Scientist: The target is the ribonuclease P protein component of Dehalococcoides mccartyi: MKHSNRLTRREEYSRVLASGGTYIGQLAVMKAVPNSLELSRVGFIVSKKVGGAVERNRAKRILRESLRTTGLKQGWDIVFIARAKAATVKCAEMERVVKHLLGKAQILSKANEKTSSKAD

The starting design is an 85-residue minibinder: SEEEKAKEYAAELAYSIAEFYLEGYEELLKNLKKFFKSDPFKFLKAFEELMKEVEEKVKKAKSDKEIEELMERKIKEFVKKLKSQ

Modelled complex:
Amino acid sequence: MKHSNRLTRREEYSRVLASGGTYIGQLAVMKAVPNSLELSRVGFIVSKKVGGAVERNRAKRILRESLRTTGLKQGWDIVFIARAKAATVKCAEMERVVKHLLGKAQILSKANEKTSSKAD
Amino acid sequence: SEEEKAKEYAAELAYSIAEFYLEGYEELLKNLKKFFKSDPFKFLKAFEELMKEVEEKVKKAKSDKEIEELMERKIKEFVKKLKSQ
Repeated sequence: MKHSNRLTRREEYSRVLASGGTYIGQLAVMKAVPNSLELSRVGFIVSKKVGGAVERNRAKRILRESLRTTGLKQGWDIVFIARAKAATVKCAEMERVVKHLLGKAQILSKANEKTSSKAD
Repeated sequence: SEEEKAKEYAAELAYSIAEFYLEGYEELLKNLKKFFKSDPFKFLKAFEELMKEVEEKVKKAKSDKEIEELMERKIKEFVKKLKSQ
């Protein structure tokens, strides 16, 4: 059986949005809930308040890139909801926010926990 | 104030969720913007209740097509409820 690292169906998002713990950052809100799979899956919501199609695609790309180097504990369904400023920042800034949120939820792998546990 | 900041956050979240699920209902979304400024928590509570009902029914569904039809029906029901306000 194949499983994607992405949430793609509305009911998959609905479970996370309805039942997930909530973690608020300057550039994104993260909601996360355990799943019963052997991998974690990530979805993104980018409102038109972020901007036009170019800005929204950029915000989504920045979020994805911020996660590319991030080790995740497996077994979580995660949704990131971009806040208005998400399209205007560099990937490094978003990466710090994303790692901080994942750290608060205890979803980072052990190697990444050092980065997220910094006081700030 | 802390209460005002929480309300602003809730309104931002409510709108993002509404926009994600109510694609194609642009007049409703326009009217909901005003409502979210005054009472975003009521929307979020109603949304959570709807989606928990969906989750229970999805457990009983036998196919992806049945799930898709369920979601469409529940969104339409939710739209009717929101319009009756």

How does it sit?

Colleague: All the structures and outcomes here are computed, not measured. Binder helix 1 supplies much of the interface: Glu12 pairs with target Arg83, Glu19 hydrogen-bonds to target Ser47 and the Lys48 backbone, and Phe20 and Tyr21 rest against target Tyr13 and Leu17, respectively. Helices 3 and 4 meet the target between Arg9 and Leu17.

Scientist: F20H, D64E and M71V: good idea or bad idea for binding?

Colleague: Bad idea; predicted binding drops sharply. Binder Phe20 normally lies against target Tyr13 and Ile45, Asp64 pairs with target Arg9, and Met71 covers target Arg10 and Glu11. The variant has no reliable placement. A more polar ring may suit that hydrophobic patch poorly, but no swap is isolated.

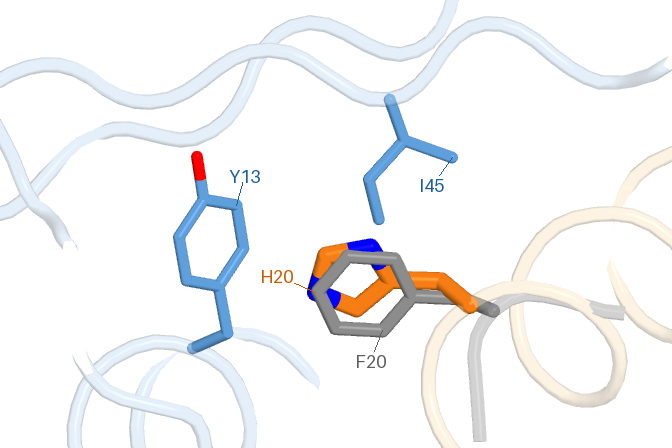
F20H beside target Tyr13 and Ile45, with the old side chain gray, the new one orange and target residues blue. These views use one predicted model apiece and draw its polar contacts as dashes; the description keeps to bonds found in a majority of the models.

Scientist: If we make A6L, E55K and V58A, do we lose affinity?

Colleague: Yes, predicted affinity falls steeply. In the starting binder, Ala6 has no stable contact, Glu55 leans on target Arg15, and Val58 grazes target Glu11. The new pose is uncertain, and those few contacts don't explain why.

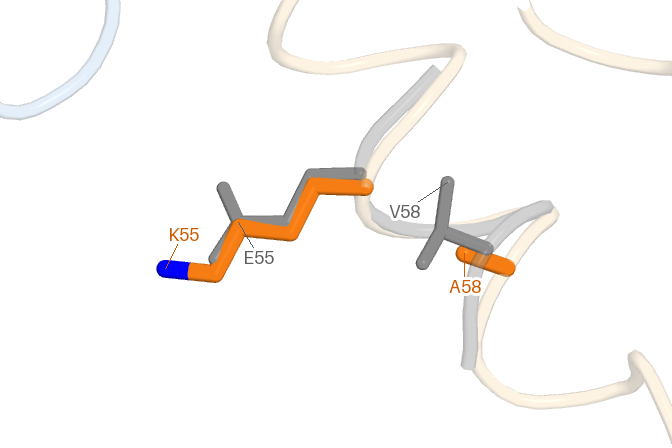
E55K and V58A, with the old binder overlaid on the new pose.

Scientist: Is E19Y, M51S and M71Y a gain, a loss or neutral?

Colleague: A large predicted loss, without a dependable pose. The binder gives up Glu19, with its two hydrogen bonds, and the methionines lying against target Ser14, Arg10 and Glu11. Any of these could matter.

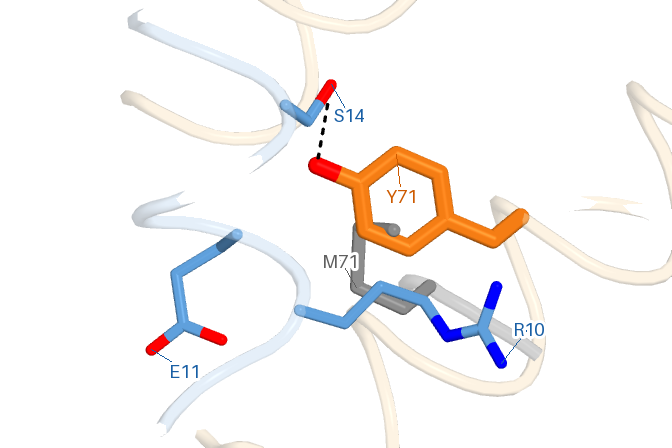
M71Y with target Arg10, Glu11 and Ser14.

Scientist: Are L13G, S16Q and I67R a good idea?

Colleague: No, modelled binding is far weaker, and no clear pose emerges. Binder Leu13 and Ser16 originally brush target Ile81, while Ile67 meets target Glu11. Glycine may loosen the helix, or glutamine may crowd the target's strands.

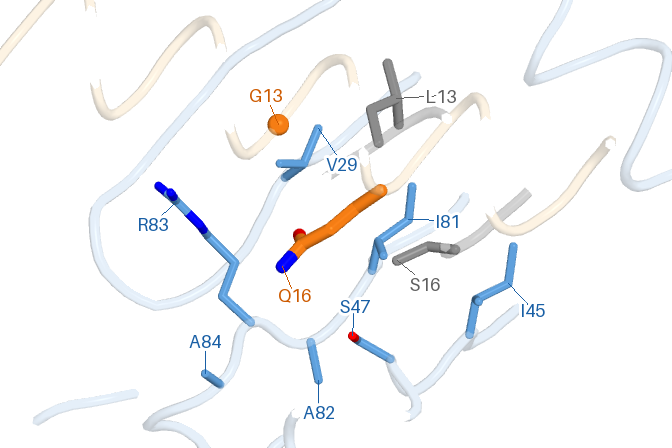
S16Q and L13G near target Val29, Ile45, Ser47 and Ile81.

Scientist: Do we lose affinity with A6L and F36Y?

Colleague: Probably, the prediction says. Neither position holds a steady contact before or after. Elsewhere, binder Ile17 gains contact with target Leu17, while binder Glu72 loses its salt bridge to target Arg10, so any effect seems indirect.

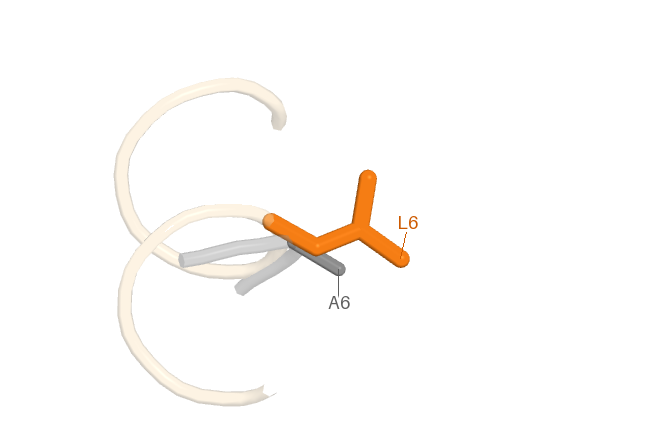
The binder's A6L swap.

Scientist: How would you label E55Y, V58K and D64Q?

Colleague: Neutral for predicted binding, so the start remains the current lead. Binder Tyr55 still meets target Arg15, and Lys58 only skims target Glu11. Binder Gln64 trades a salt bridge with target Arg9 for a hydrogen bond to Glu11. Target Arg10 switches partners from binder Glu72 to Glu23. The exchanges may roughly cancel.

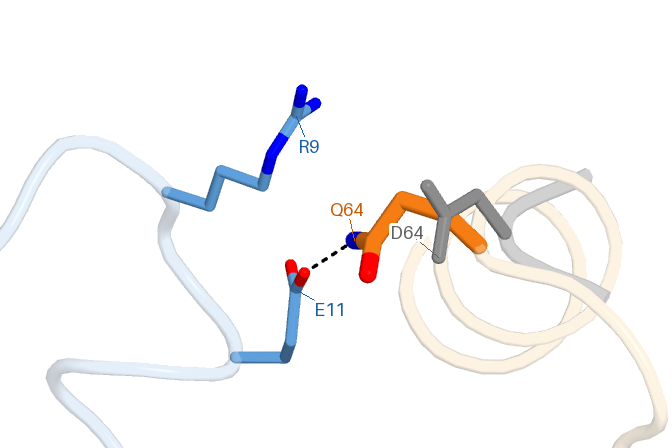
D64Q with target Arg9 and Glu11.

Scientist: Y15A, F20Y and E26Y: good idea or bad?

Colleague: Bad; expected binding drops a long way, leaving the placement unclear. The binder loses Tyr15's ring against target Lys49 and adds a hydroxyl where Phe20 meets target Tyr13 and Ile45. It also loses Glu26's negative charge near target Lys48. Their effects can't be separated.

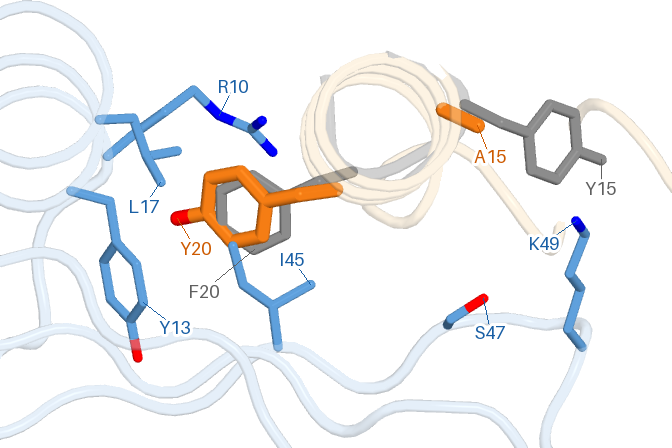
F20Y and Y15A with target Tyr13, Leu17, Ile45 and Lys49.

Scientist: Would S16V, K52F and E72W cost affinity?

Colleague: Yes, a great deal in the prediction, which finds no convincing pose. Binder Ser16 sits near target Ile45, Ser47 and Ile81, where a branched side chain may not fit. Binder Lys52 hardly reaches target Ala18, and tryptophan cannot reproduce binder Glu72's salt bridge to target Arg10.

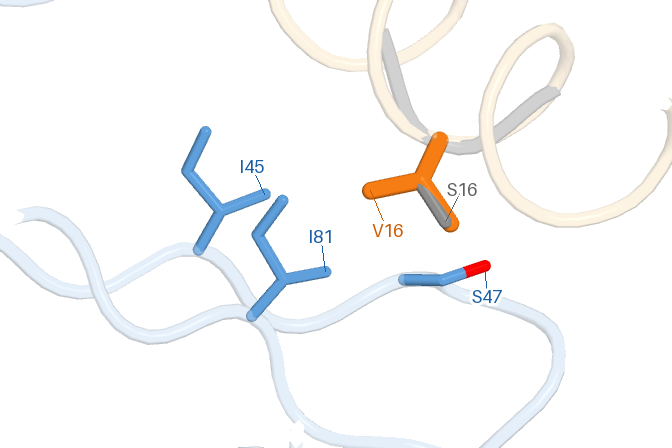
S16V with target Ile45, Ser47 and Ile81.

Scientist: Gain, loss or neutral for S16L with E19Y?

Colleague: A heavy predicted loss, with an unresolved pose. Both swaps add bulk near target Ser47, and one removes the carboxylate bonded there. Every design enlarging either position fares badly, which suggests limited room, though neither is changed alone.

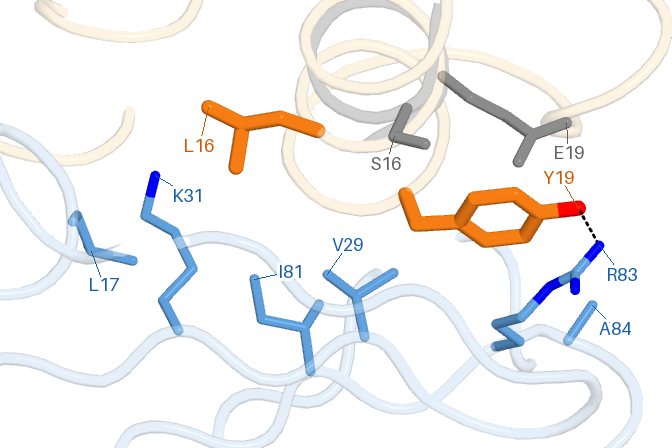
E19Y and S16L near target Val29, Ile81 and Arg83, with the old binder overlaid on the new pose.

Scientist: Is E12I with Y21D a good idea?

Colleague: No, computed binding plunges, and no pose is trustworthy. The binder loses Glu12's salt bridge to target Arg83. It also loses Tyr21, which lies against target Leu17 and hydrogen-bonds to Ser14 and the Arg10 backbone. Aspartate probably cannot fill both roles.

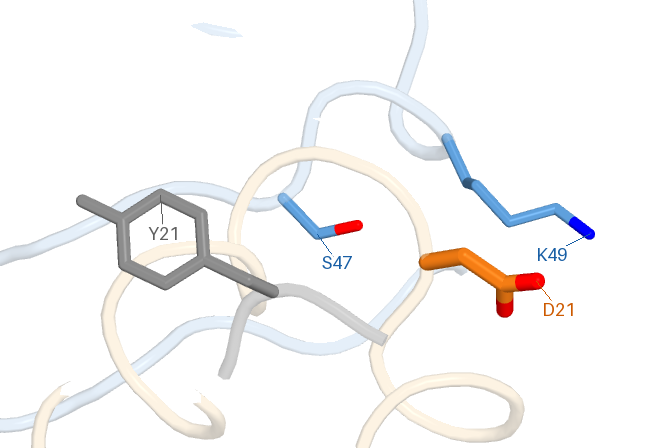
Y21D near target Ser47 and Lys49, with the old binder overlaid on the new pose.

Scientist: If we combine A6L, F36Y and E55K, does affinity fall?

Colleague: No, predicted affinity rises greatly, and this becomes the current lead. The binder shifts: Tyr36 reaches target Lys49, Leu6 grazes target Ile24, and position 55 leaves target Arg15 for a light touch on Ala18. Binder Leu13 and Phe20 gain contact with target Val29 and Leu17, respectively, though binder Tyr21 loses its bonds to the target backbone.

Only E55K separates this from the A6L and F36Y design, so it helps in this setting, perhaps because repulsion from target Arg15 favors the shift. That isn't sufficient everywhere, since it fares badly with A6L and V58A.

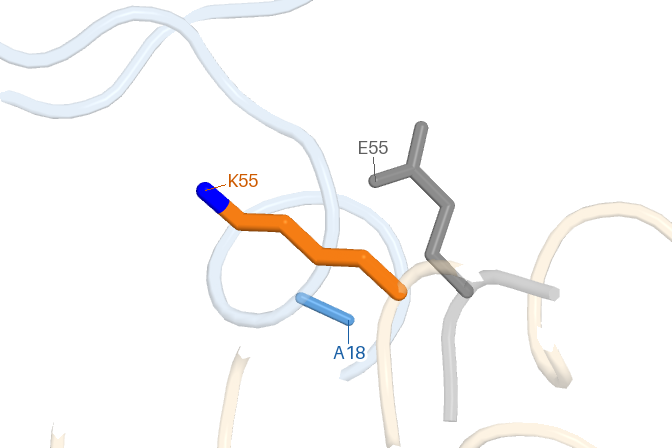
E55K near target Ala18, with the old binder overlaid on the new pose.

Scientist: On that lead, how would you label Y9Q with E12F?

Colleague: A predicted gain, and both swaps carry forward. Binder Gln9 keeps the tyrosine's contacts with target Ile24 and Arg83. Binder Phe12 lies against target Lys49 and Arg83, giving up the salt bridge and a hydrogen bond to the target's Ala84 backbone. Binder Tyr21 also regains contact with target Arg10. Neither swap can take sole credit.

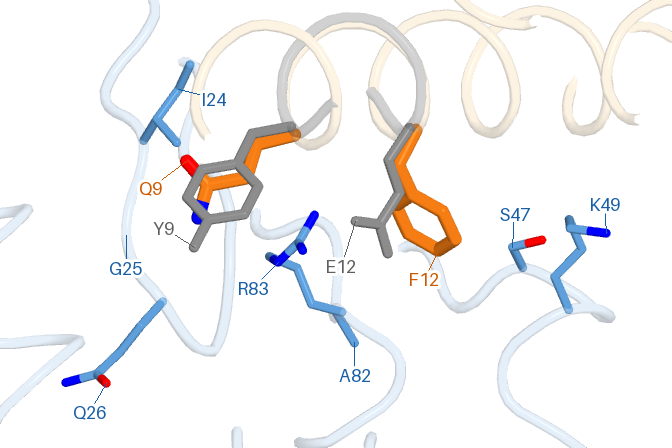
E12F and Y9Q with target Ile24, Lys49 and Arg83.

Scientist: E19S and F20K: good or bad for binding?

Colleague: Bad; predicted binding falls far below the current lead's, with no settled pose. In the lead, Phe20 nestles among target Arg10, Tyr13, Leu17 and Ile45, probably a poor place for a positive charge. Serine may also be too short to make binder Glu19's hydrogen bonds.

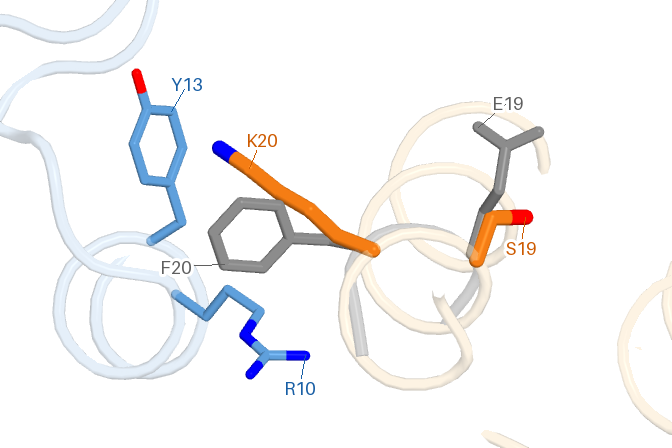
F20K and E19S near target Arg10 and Tyr13, with the old binder overlaid on the new pose.

Scientist: Do we lose affinity with I67Y and E68N?

Colleague: Yes, modelled affinity falls sharply. Binder Tyr67 adds target Ala18 to its contacts with Ser14 and Arg15, but binder Asn68 loses the salt bridge to target Arg10. Binder Leu13 also parts from target Ile81, and Tyr21 from target Arg10 and Leu17. The changes on helix 4 may be unseating helix 1.

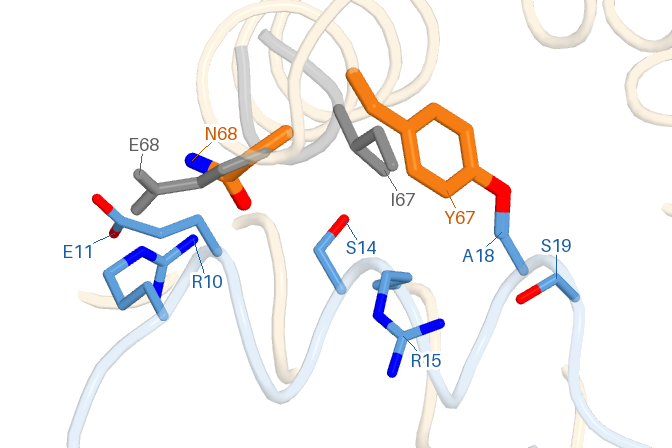
I67Y and E68N with target Arg10, Glu11, Ser14, Arg15 and Ala18.

Scientist: Gain, loss or neutral for F12E, L13A and V58A?

Colleague: A slight predicted gain, making this the current lead. Binder Glu12 recovers its bonds to target Arg83 and Ala84. Binder Ala13 still touches target Val29 and Ile81, while Ala58 stays at the fringe near target Ala18 and Ser19. Binder Leu6 settles onto target Ile24, and Ile17 onto target Ile81, perhaps because the smaller Ala13 lets the helix approach.

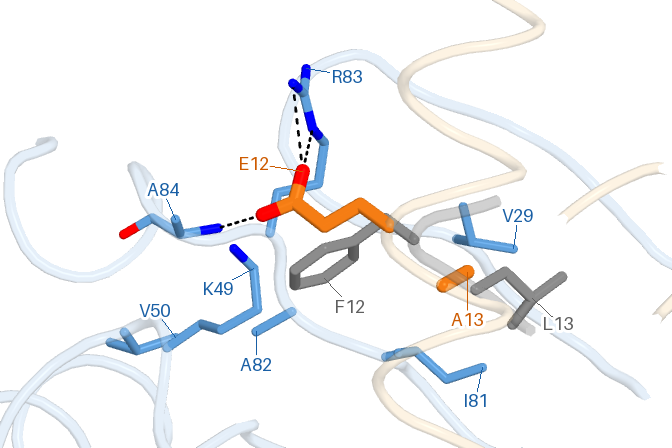
F12E and L13A with target Val29, Ile81, Arg83 and Ala84.

Scientist: Which design is best overall?

Colleague: That one, predicted to bind far better than the start. It carries A6L, Y9Q, L13A, F36Y, E55K and V58A: SEEEKLKEQAAEAAYSIAEFYLEGYEELLKNLKKFYKSDPFKFLKAFEELMKEVKEKAKKAKSDKEIEELMERKIKEFVKKLKSQ

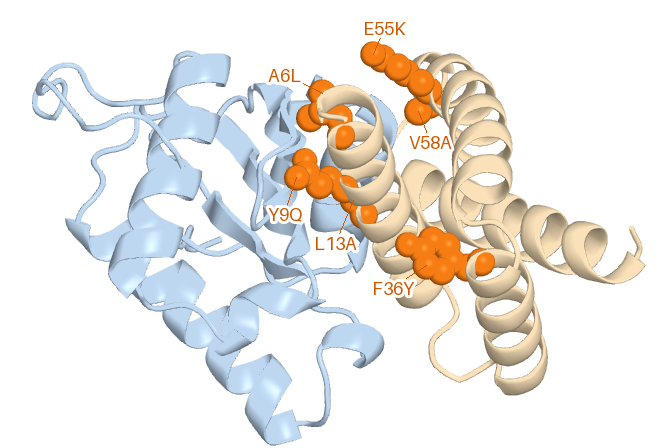
The final complex, with the target pale blue, the binder pale orange and side chains that differ from the start as orange spheres.

Scientist: So what does this target want from a binder?

Colleague: The predictions favor a closely fitted helix 1. Its hydrophobic side chains cover the target's: Leu6 on target Ile24, Ala13 and Ile17 on target Ile81, and aromatic Phe20 and Tyr21 around target Leu17. Its glutamates supply the polar anchors, Glu19 at target Ser47 and Lys48, and Glu12 at target Arg83, where phenylalanine is also tolerated. On helix 4, they favor acidic Asp64 and Glu68 facing target Arg15 and Arg10, with nonpolar Ile67 and Met71 against the target helix.

They disfavor designs that enlarge binder position 16, replace Glu19, make positions 20 or 21 more polar, or pair bulk at 67 with a lost charge at 68. Because the swaps come in groups, these preferences are inferences, and a swap's value can depend on its company.